Redesigning a Minibinder for a Clostridial Hydrophobic W Domain

Target, a Clostridial hydrophobic W protein from Wujia chipingensis (possibly one domain of it): MSGTSGEAKRLEAIQIKLYGEMANRFDVYYRVHAQSYGWLGWAKNGEEAGTAGYAKRLEGIQIVLVPKGSAAPANNYKNIQSVNTKAYIKK
Starting binder, a 63-residue minibinder: EEDEEEIAFLISLAAFFISLAKKNGGTFAVEVIMLSDDGERSKLYIEVESDDDDFVEIEAISR

The site is built around the target strand E12 to L18, with the loop E7 to L11 leading into it. Beside these lie a greasy patch (I61, I63, V64, L65), a helix face (E21, M22, R25) and the loop residues R57 and L58. K9, R10, K17 and R57 make much of the site positive. The starting binder has no confident modelled position here. Its first helix runs to about position 24, followed by a strand from about 28 to 36.

Every verdict on binding below rests on a computer prediction of the interface, and the structures are modelled too; nothing was measured. Each trial is judged against the reference, the best design so far.

1. Problem: Would E to D at position 5, early in the binder's helix, make the binder better?
Solution: Probably not; it is predicted to be unchanged, and the reference stays. Neither version has a confident pose, so contacts cannot explain the result. Both side chains are negative, which may be why little changes.

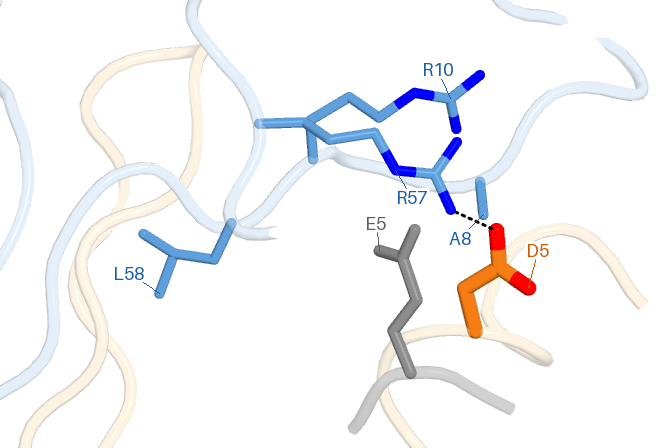
Close-up of E to D at binder position 5, old side chain gray, new one orange, and target residues A8, R10, R57 and L58 blue. Dashes in these pictures mark polar contacts in a single prediction; the discussion ignores those that don't recur across predictions.

2. Problem: Would E to Q at position 5 plus L to R at position 13, both on the helix, be a step backward for this binder?
Solution: Yes, predicted binding worsens, and the reference stays. There is still no reliable pose to read. The R puts a charge where a greasy side chain was, a plausible cost, but the two swaps cannot be separated.

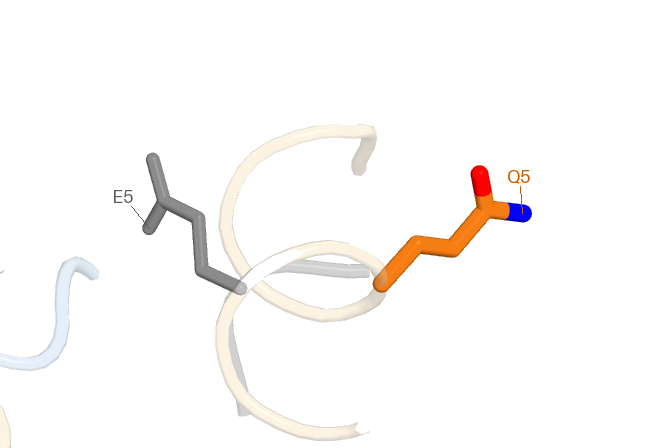
Close-up of E to Q at binder position 5, with the old binder laid onto the new pose and no target residue close enough to be drawn.

3. Problem: If we introduced F to L at position 16 on the helix and E to I at position 31 on the first strand, should we expect the binder to improve?
Solution: No, expect a predicted decline; neither swap is kept. The model places neither version confidently. L lacks the aromatic ring of F, which may matter at 16, but the I at 31 could equally be responsible.

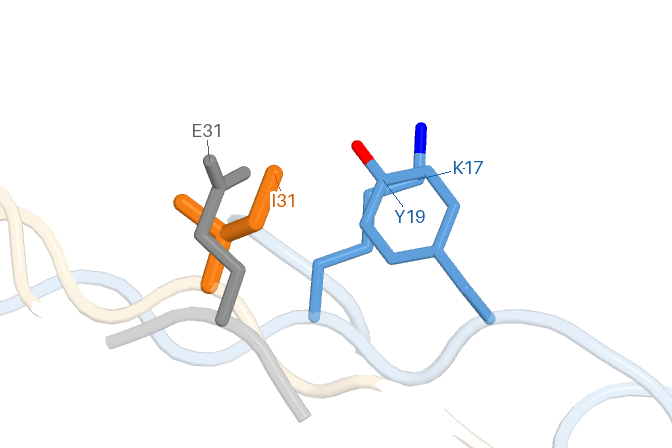
Close-up of E to I at binder position 31, with target residues K17 and Y19.

4. Problem: Quick sanity check on F to L at 16, N to S at 24, E to P at 31 and E to V at 40, on the second strand: gain, loss, or wash?
Solution: Loss, by prediction, and the reference is untouched. Contacts again offer no guide. P cannot offer a backbone NH for strand pairing, so it is a likely suspect at 31, though any of the four could contribute.

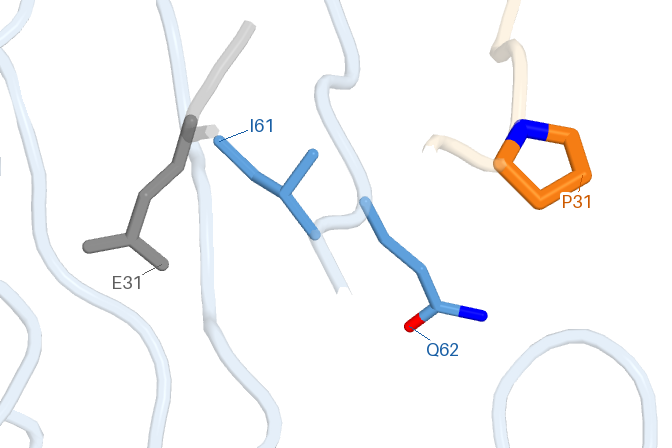
Close-up of E to P at binder position 31, with the old binder laid onto the new pose and target residues I61 and Q62.

5. Problem: What would you expect if F to I at 17, M to W at 34, L to A at 35 and D to T at 37 were applied to the binder and then tested against the target? These span the helix, the first strand and the loop after it.
Solution: Expect weaker predicted binding; all four are dropped. With no dependable pose, the cause stays open. One possibility is that A at 35 is too small to replace the bulk of L.

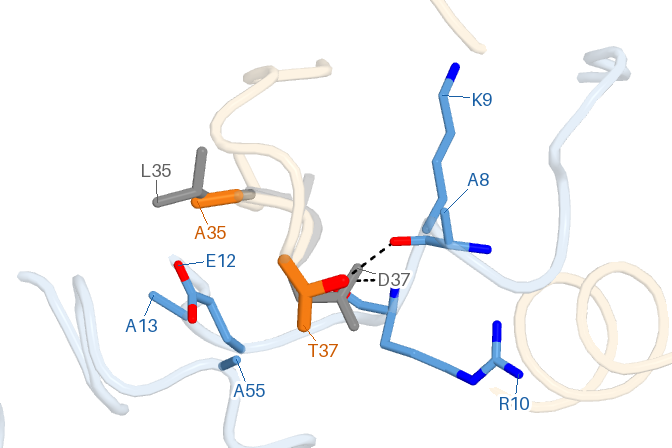
Close-up of D to T at 37 and L to A at 35 in the binder, with target residues A8, K9, R10, E12, A13 and A55.

6. Problem: Would L to M at position 20, late in the helix, with E to K at position 31 on the strand, make the binder better?
Solution: Probably not; it looks worse in the prediction, and the reference stands. No pose is confident enough to show why. K reverses the charge at 31, which may suit a positive site poorly, but L to M could also play a part.

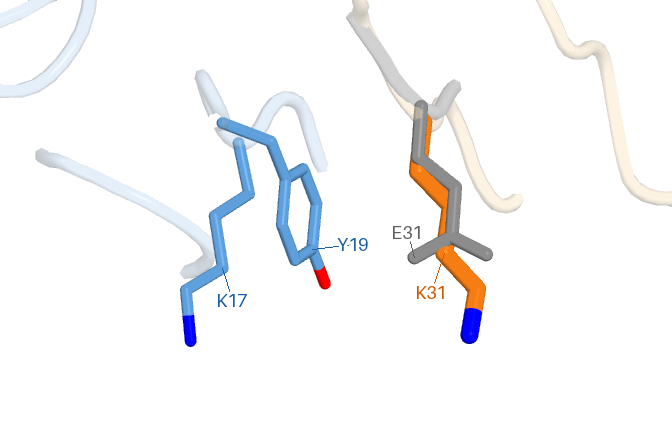
Close-up of E to K at binder position 31, with target residues K17 and Y19.

7. Problem: Would E to N at 2, E to L at 5, F to M at 9 and V to L at 30 be a step backward for this binder?
Solution: No, more like standing still, the prediction says; the reference is kept. Without a trustworthy pose, we cannot tell whether all four are harmless or whether gains and losses cancel. Two of them, at 9 and 30, do exchange one greasy side chain for another.

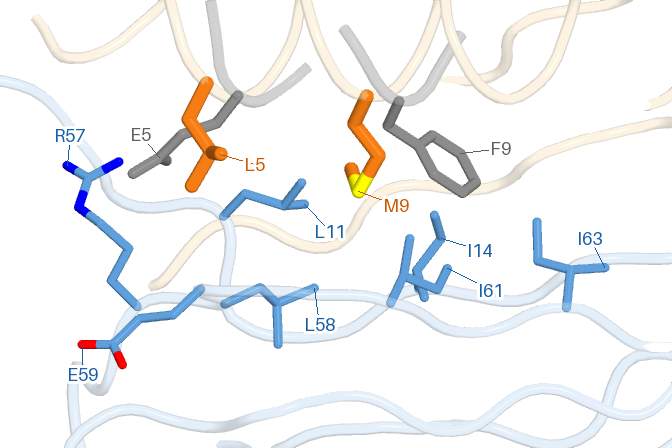
Close-up of F to M at 9 and E to L at 5 in the binder, with target residues L11, I14, R57, L58, E59, I61 and I63.

8. Problem: If we introduced N to V at 24, E to F at 31, S to E at 36 and E to Y at 40, should we expect the binder to improve?
Solution: No, expect a predicted decline, with nothing carried forward. The pose remains uncertain. Losing the negative charge at 40 may hurt near a positive site, but four swaps together prove nothing about any one.

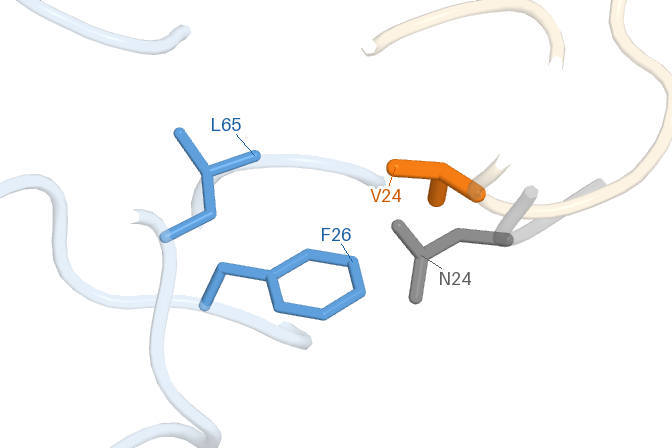
Close-up of N to V at binder position 24, with the old binder laid onto the new pose and target residues F26 and L65.

9. Problem: Quick sanity check on S to F at position 36, near the end of the first strand: gain, loss, or wash?
Solution: Gain, by prediction, and F36 joins the reference. S36 had no confident contacts; F36 is modelled against target K9, R10 and L11. Its large aromatic side chain probably offers far more surface than small S. As the only swap, it can take the credit.

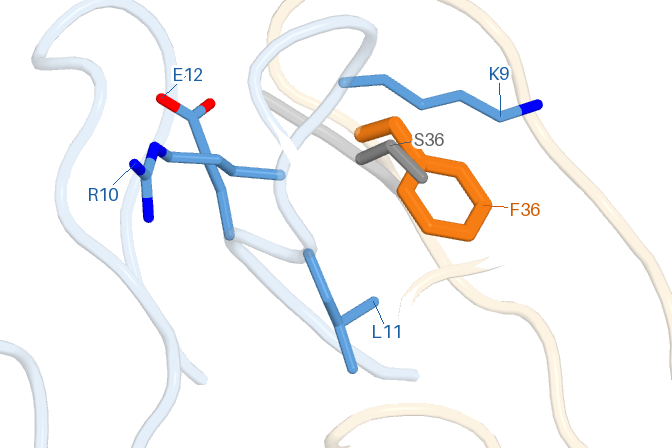
Close-up of S to F at binder position 36, with target residues K9, R10, L11 and E12.

10. Problem: What would you expect if V to I at 30 and L to Q at 35, both on the first strand, were applied to the binder and then tested against the target?
Solution: Expect roughly unchanged predicted binding; the reference stays. At 35 the backbone H-bonds with target E12 and A13 survive, but Q touches only A13, where L also met I14 and Q15. I30 has only light contact with K17 and L18, while binder F17 gains L18. These small shifts may offset one another.

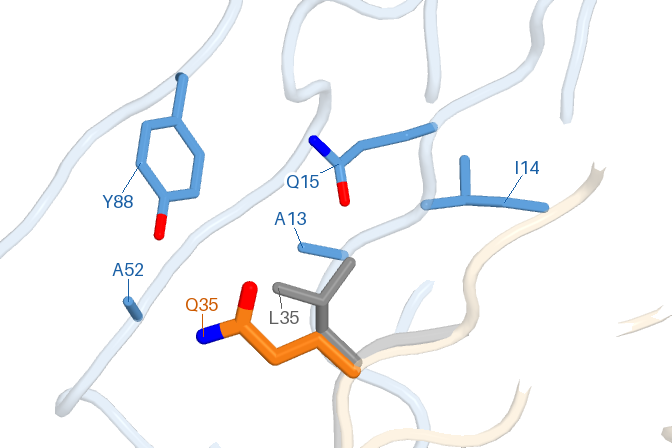
Close-up of L to Q at binder position 35, with target residues A13, I14, Q15, A52 and Y88.

11. Problem: Would L to H at position 35, on the strand, with D to S at position 37, in the loop just after it, make the binder better?
Solution: Probably, yes; the prediction improves and both swaps are kept. H35 holds the backbone H-bonds with target E12 and A13 and adds a side-chain H-bond to Q15, which Q35 lacked. That may help. S37 keeps both H-bonds to R10, loses contact with K9 and gains A55. The two effects are not separated.

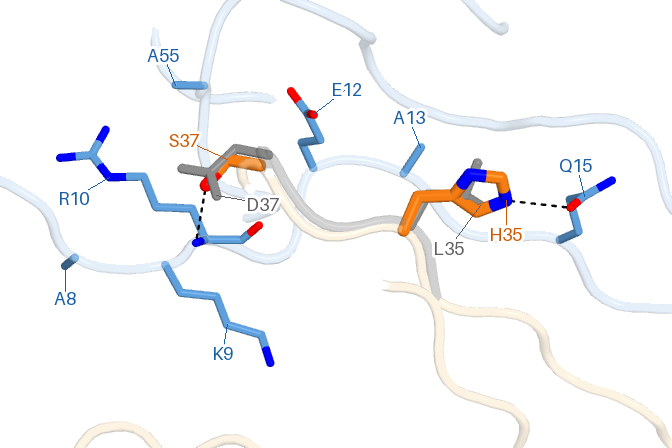
Close-up of L to H at 35 and D to S at 37 in the binder, with target residues A8, K9, R10, E12, A13, Q15 and A55.

12. Problem: Would F to M at 17 on the helix and I to Q at 33 on the strand be a step backward for this binder?
Solution: Yes, predicted binding worsens, and both are dropped. F17 lay against target I16 and I63; M17 holds no lasting contact. Q33 keeps the backbone H-bonds with Q15 but loses the side-chain packing there. Less greasy contact is the likely reason, whichever swap weighs more.

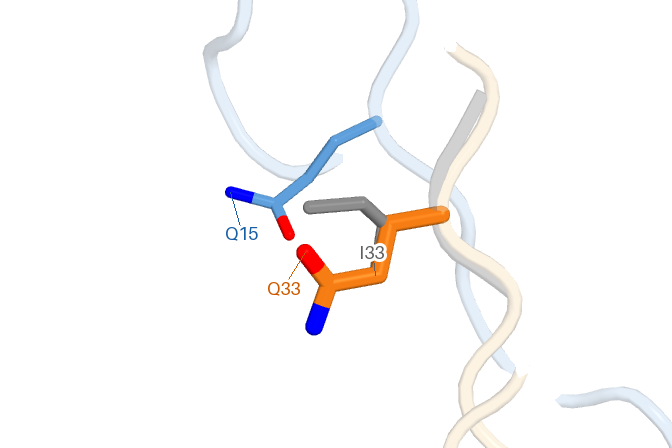
Close-up of I to Q at binder position 33, with target residue Q15.

13. Problem: If we introduced S to I at 12 and L to N at 20, both on the helix, should we expect the binder to improve?
Solution: Yes, a predicted improvement, and both enter the reference. I12 makes slight contact with target I61, and N20 stays against L65 as L20 did. Elsewhere, L13 gains I63 and F16 gains V64 and L65, while F17 loses I63, V32 loses I16 and S37 loses its packing on R10. A resettled helix may be the benefit, but the swaps' shares are unknown.

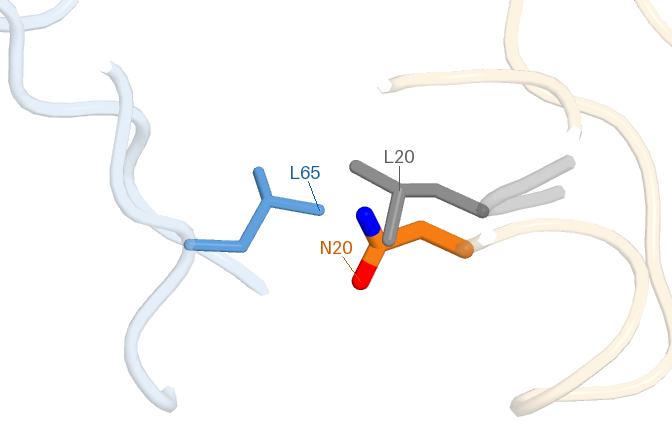
Close-up of L to N at binder position 20, with target residue L65.

14. Problem: Quick sanity check on E to D at 1, E to D at 2, E to R at 5 and N to Y at 24, at the two ends of the helix region: gain, loss, or wash?
Solution: Gain, by prediction, with all four kept. D2 trades light contact with target A8 and K9 for packing on R10, a side-chain H-bond to the backbone of L11 and a salt bridge with R57. R5 gives up E5's salt bridge with R57 and sits near that like charge, but H-bonds to the backbone of L58. Y24 still meets F26, as N24 did. The new charge pairing at D2 may outweigh the loss at 5, though no swap is isolated.

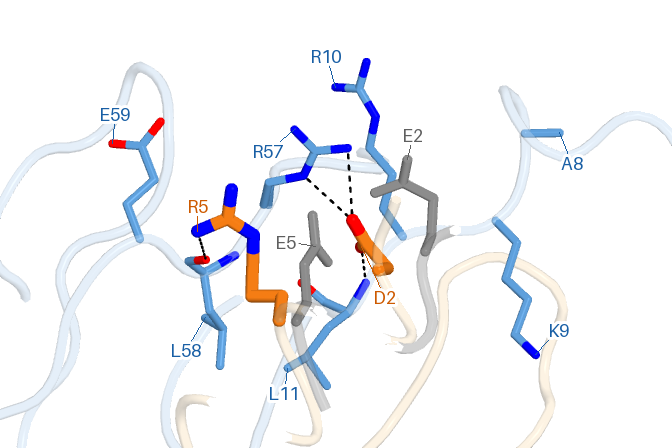
Close-up of E to D at 2 and E to R at 5 in the binder, with target residues A8, K9, R10, L11, R57, L58 and E59.

15. Problem: What would you expect if F to Y at position 9, on the helix, were applied to the binder and then tested against the target?
Solution: Expect roughly unchanged predicted binding; F9 stays. Y9 still packs on target L11, L58 and I61, losing G60, and its side chain H-bonds to the backbone of L58, E59 and G60. Meanwhile R5 loses its own H-bond to L58, so the exchange may roughly balance.

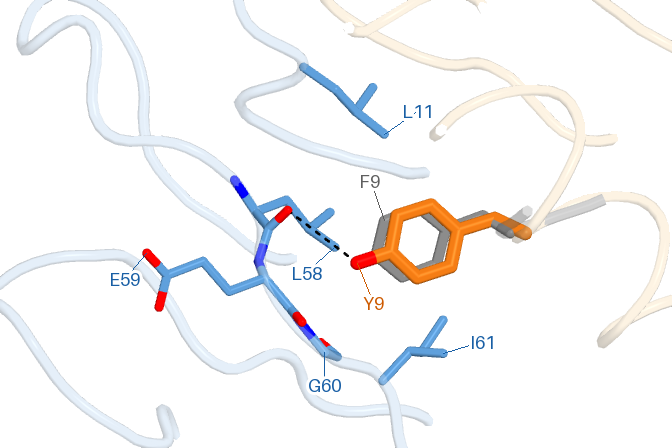
Close-up of F to Y at binder position 9, with target residues L11, L58, E59, G60 and I61.

16. Problem: Would E to V at 31 and M to F at 34, both on the first strand, make the binder better?
Solution: Probably, yes; the prediction improves and both swaps are kept. V31 retains the backbone H-bonds with target K17 and the packing on Y19, but gives up E31's side-chain H-bond to Y19. F34 touches L11 and I14, just as M34 did. The contact lists therefore do not explain the gain; the larger aromatic surface at 34 is one possibility.

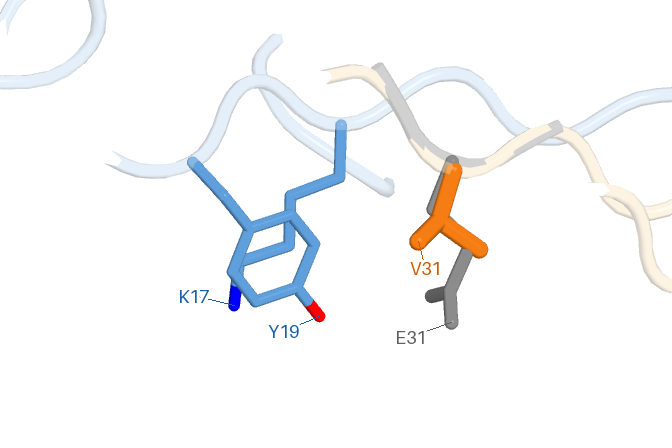
Close-up of E to V at binder position 31, with target residues K17 and Y19.

The reference after trial 16 is the overall best. It is predicted to be far better than the start, with a confident modelled interface.

Final binder: DDDEREIAFLIILAAFFISNAKKYGGTFAVVVIFHFSDGERSKLYIEVESDDDDFVEIEAISR

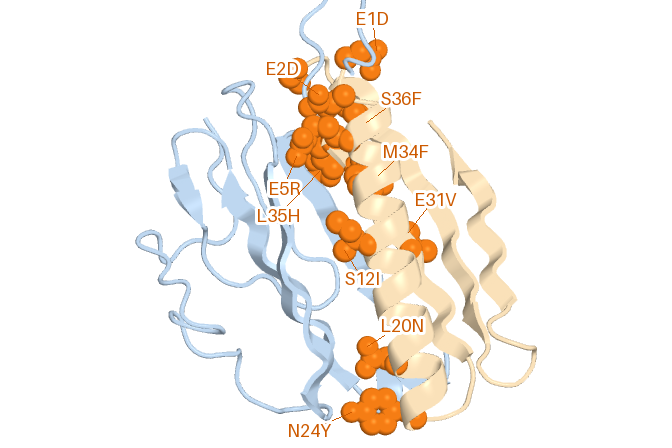
The whole final complex, target pale blue and binder pale orange, with side chains that differ from the start shown as orange spheres.

What this target wants from a binder

The predictions favor a strand laid along target residues E12 to Y19. Binder positions 29, 31, 33, 35 and 37 carry its backbone H-bonds, so P at 31 is a poor bet. At 36, a large aromatic is the clearest lesson: F alone brought a gain. At 35, H looks better than Q or A, though it arrived together with S at 37.

The helix supplies greasy contact. Keep F at 16 and 17 and L at 13, where replacements appeared only in declining groups. Position 9 seems tolerant, since Y changed little. N at 20 and Y at 24 came with gains, but never alone.

Around K9 and R57, negative side chains fit: in the final model D1, D3 and E40 form salt bridges with K9. Both groups that removed E40 declined. Position 5 accepts several side chains, and its R is no proof that positive charge belongs near R57. At 31, V came with a gain while I, F, K and P came with declines, always in company, so treat that preference as tentative. Above all, avoid trimming greasy contacts or breaking the strand pairing.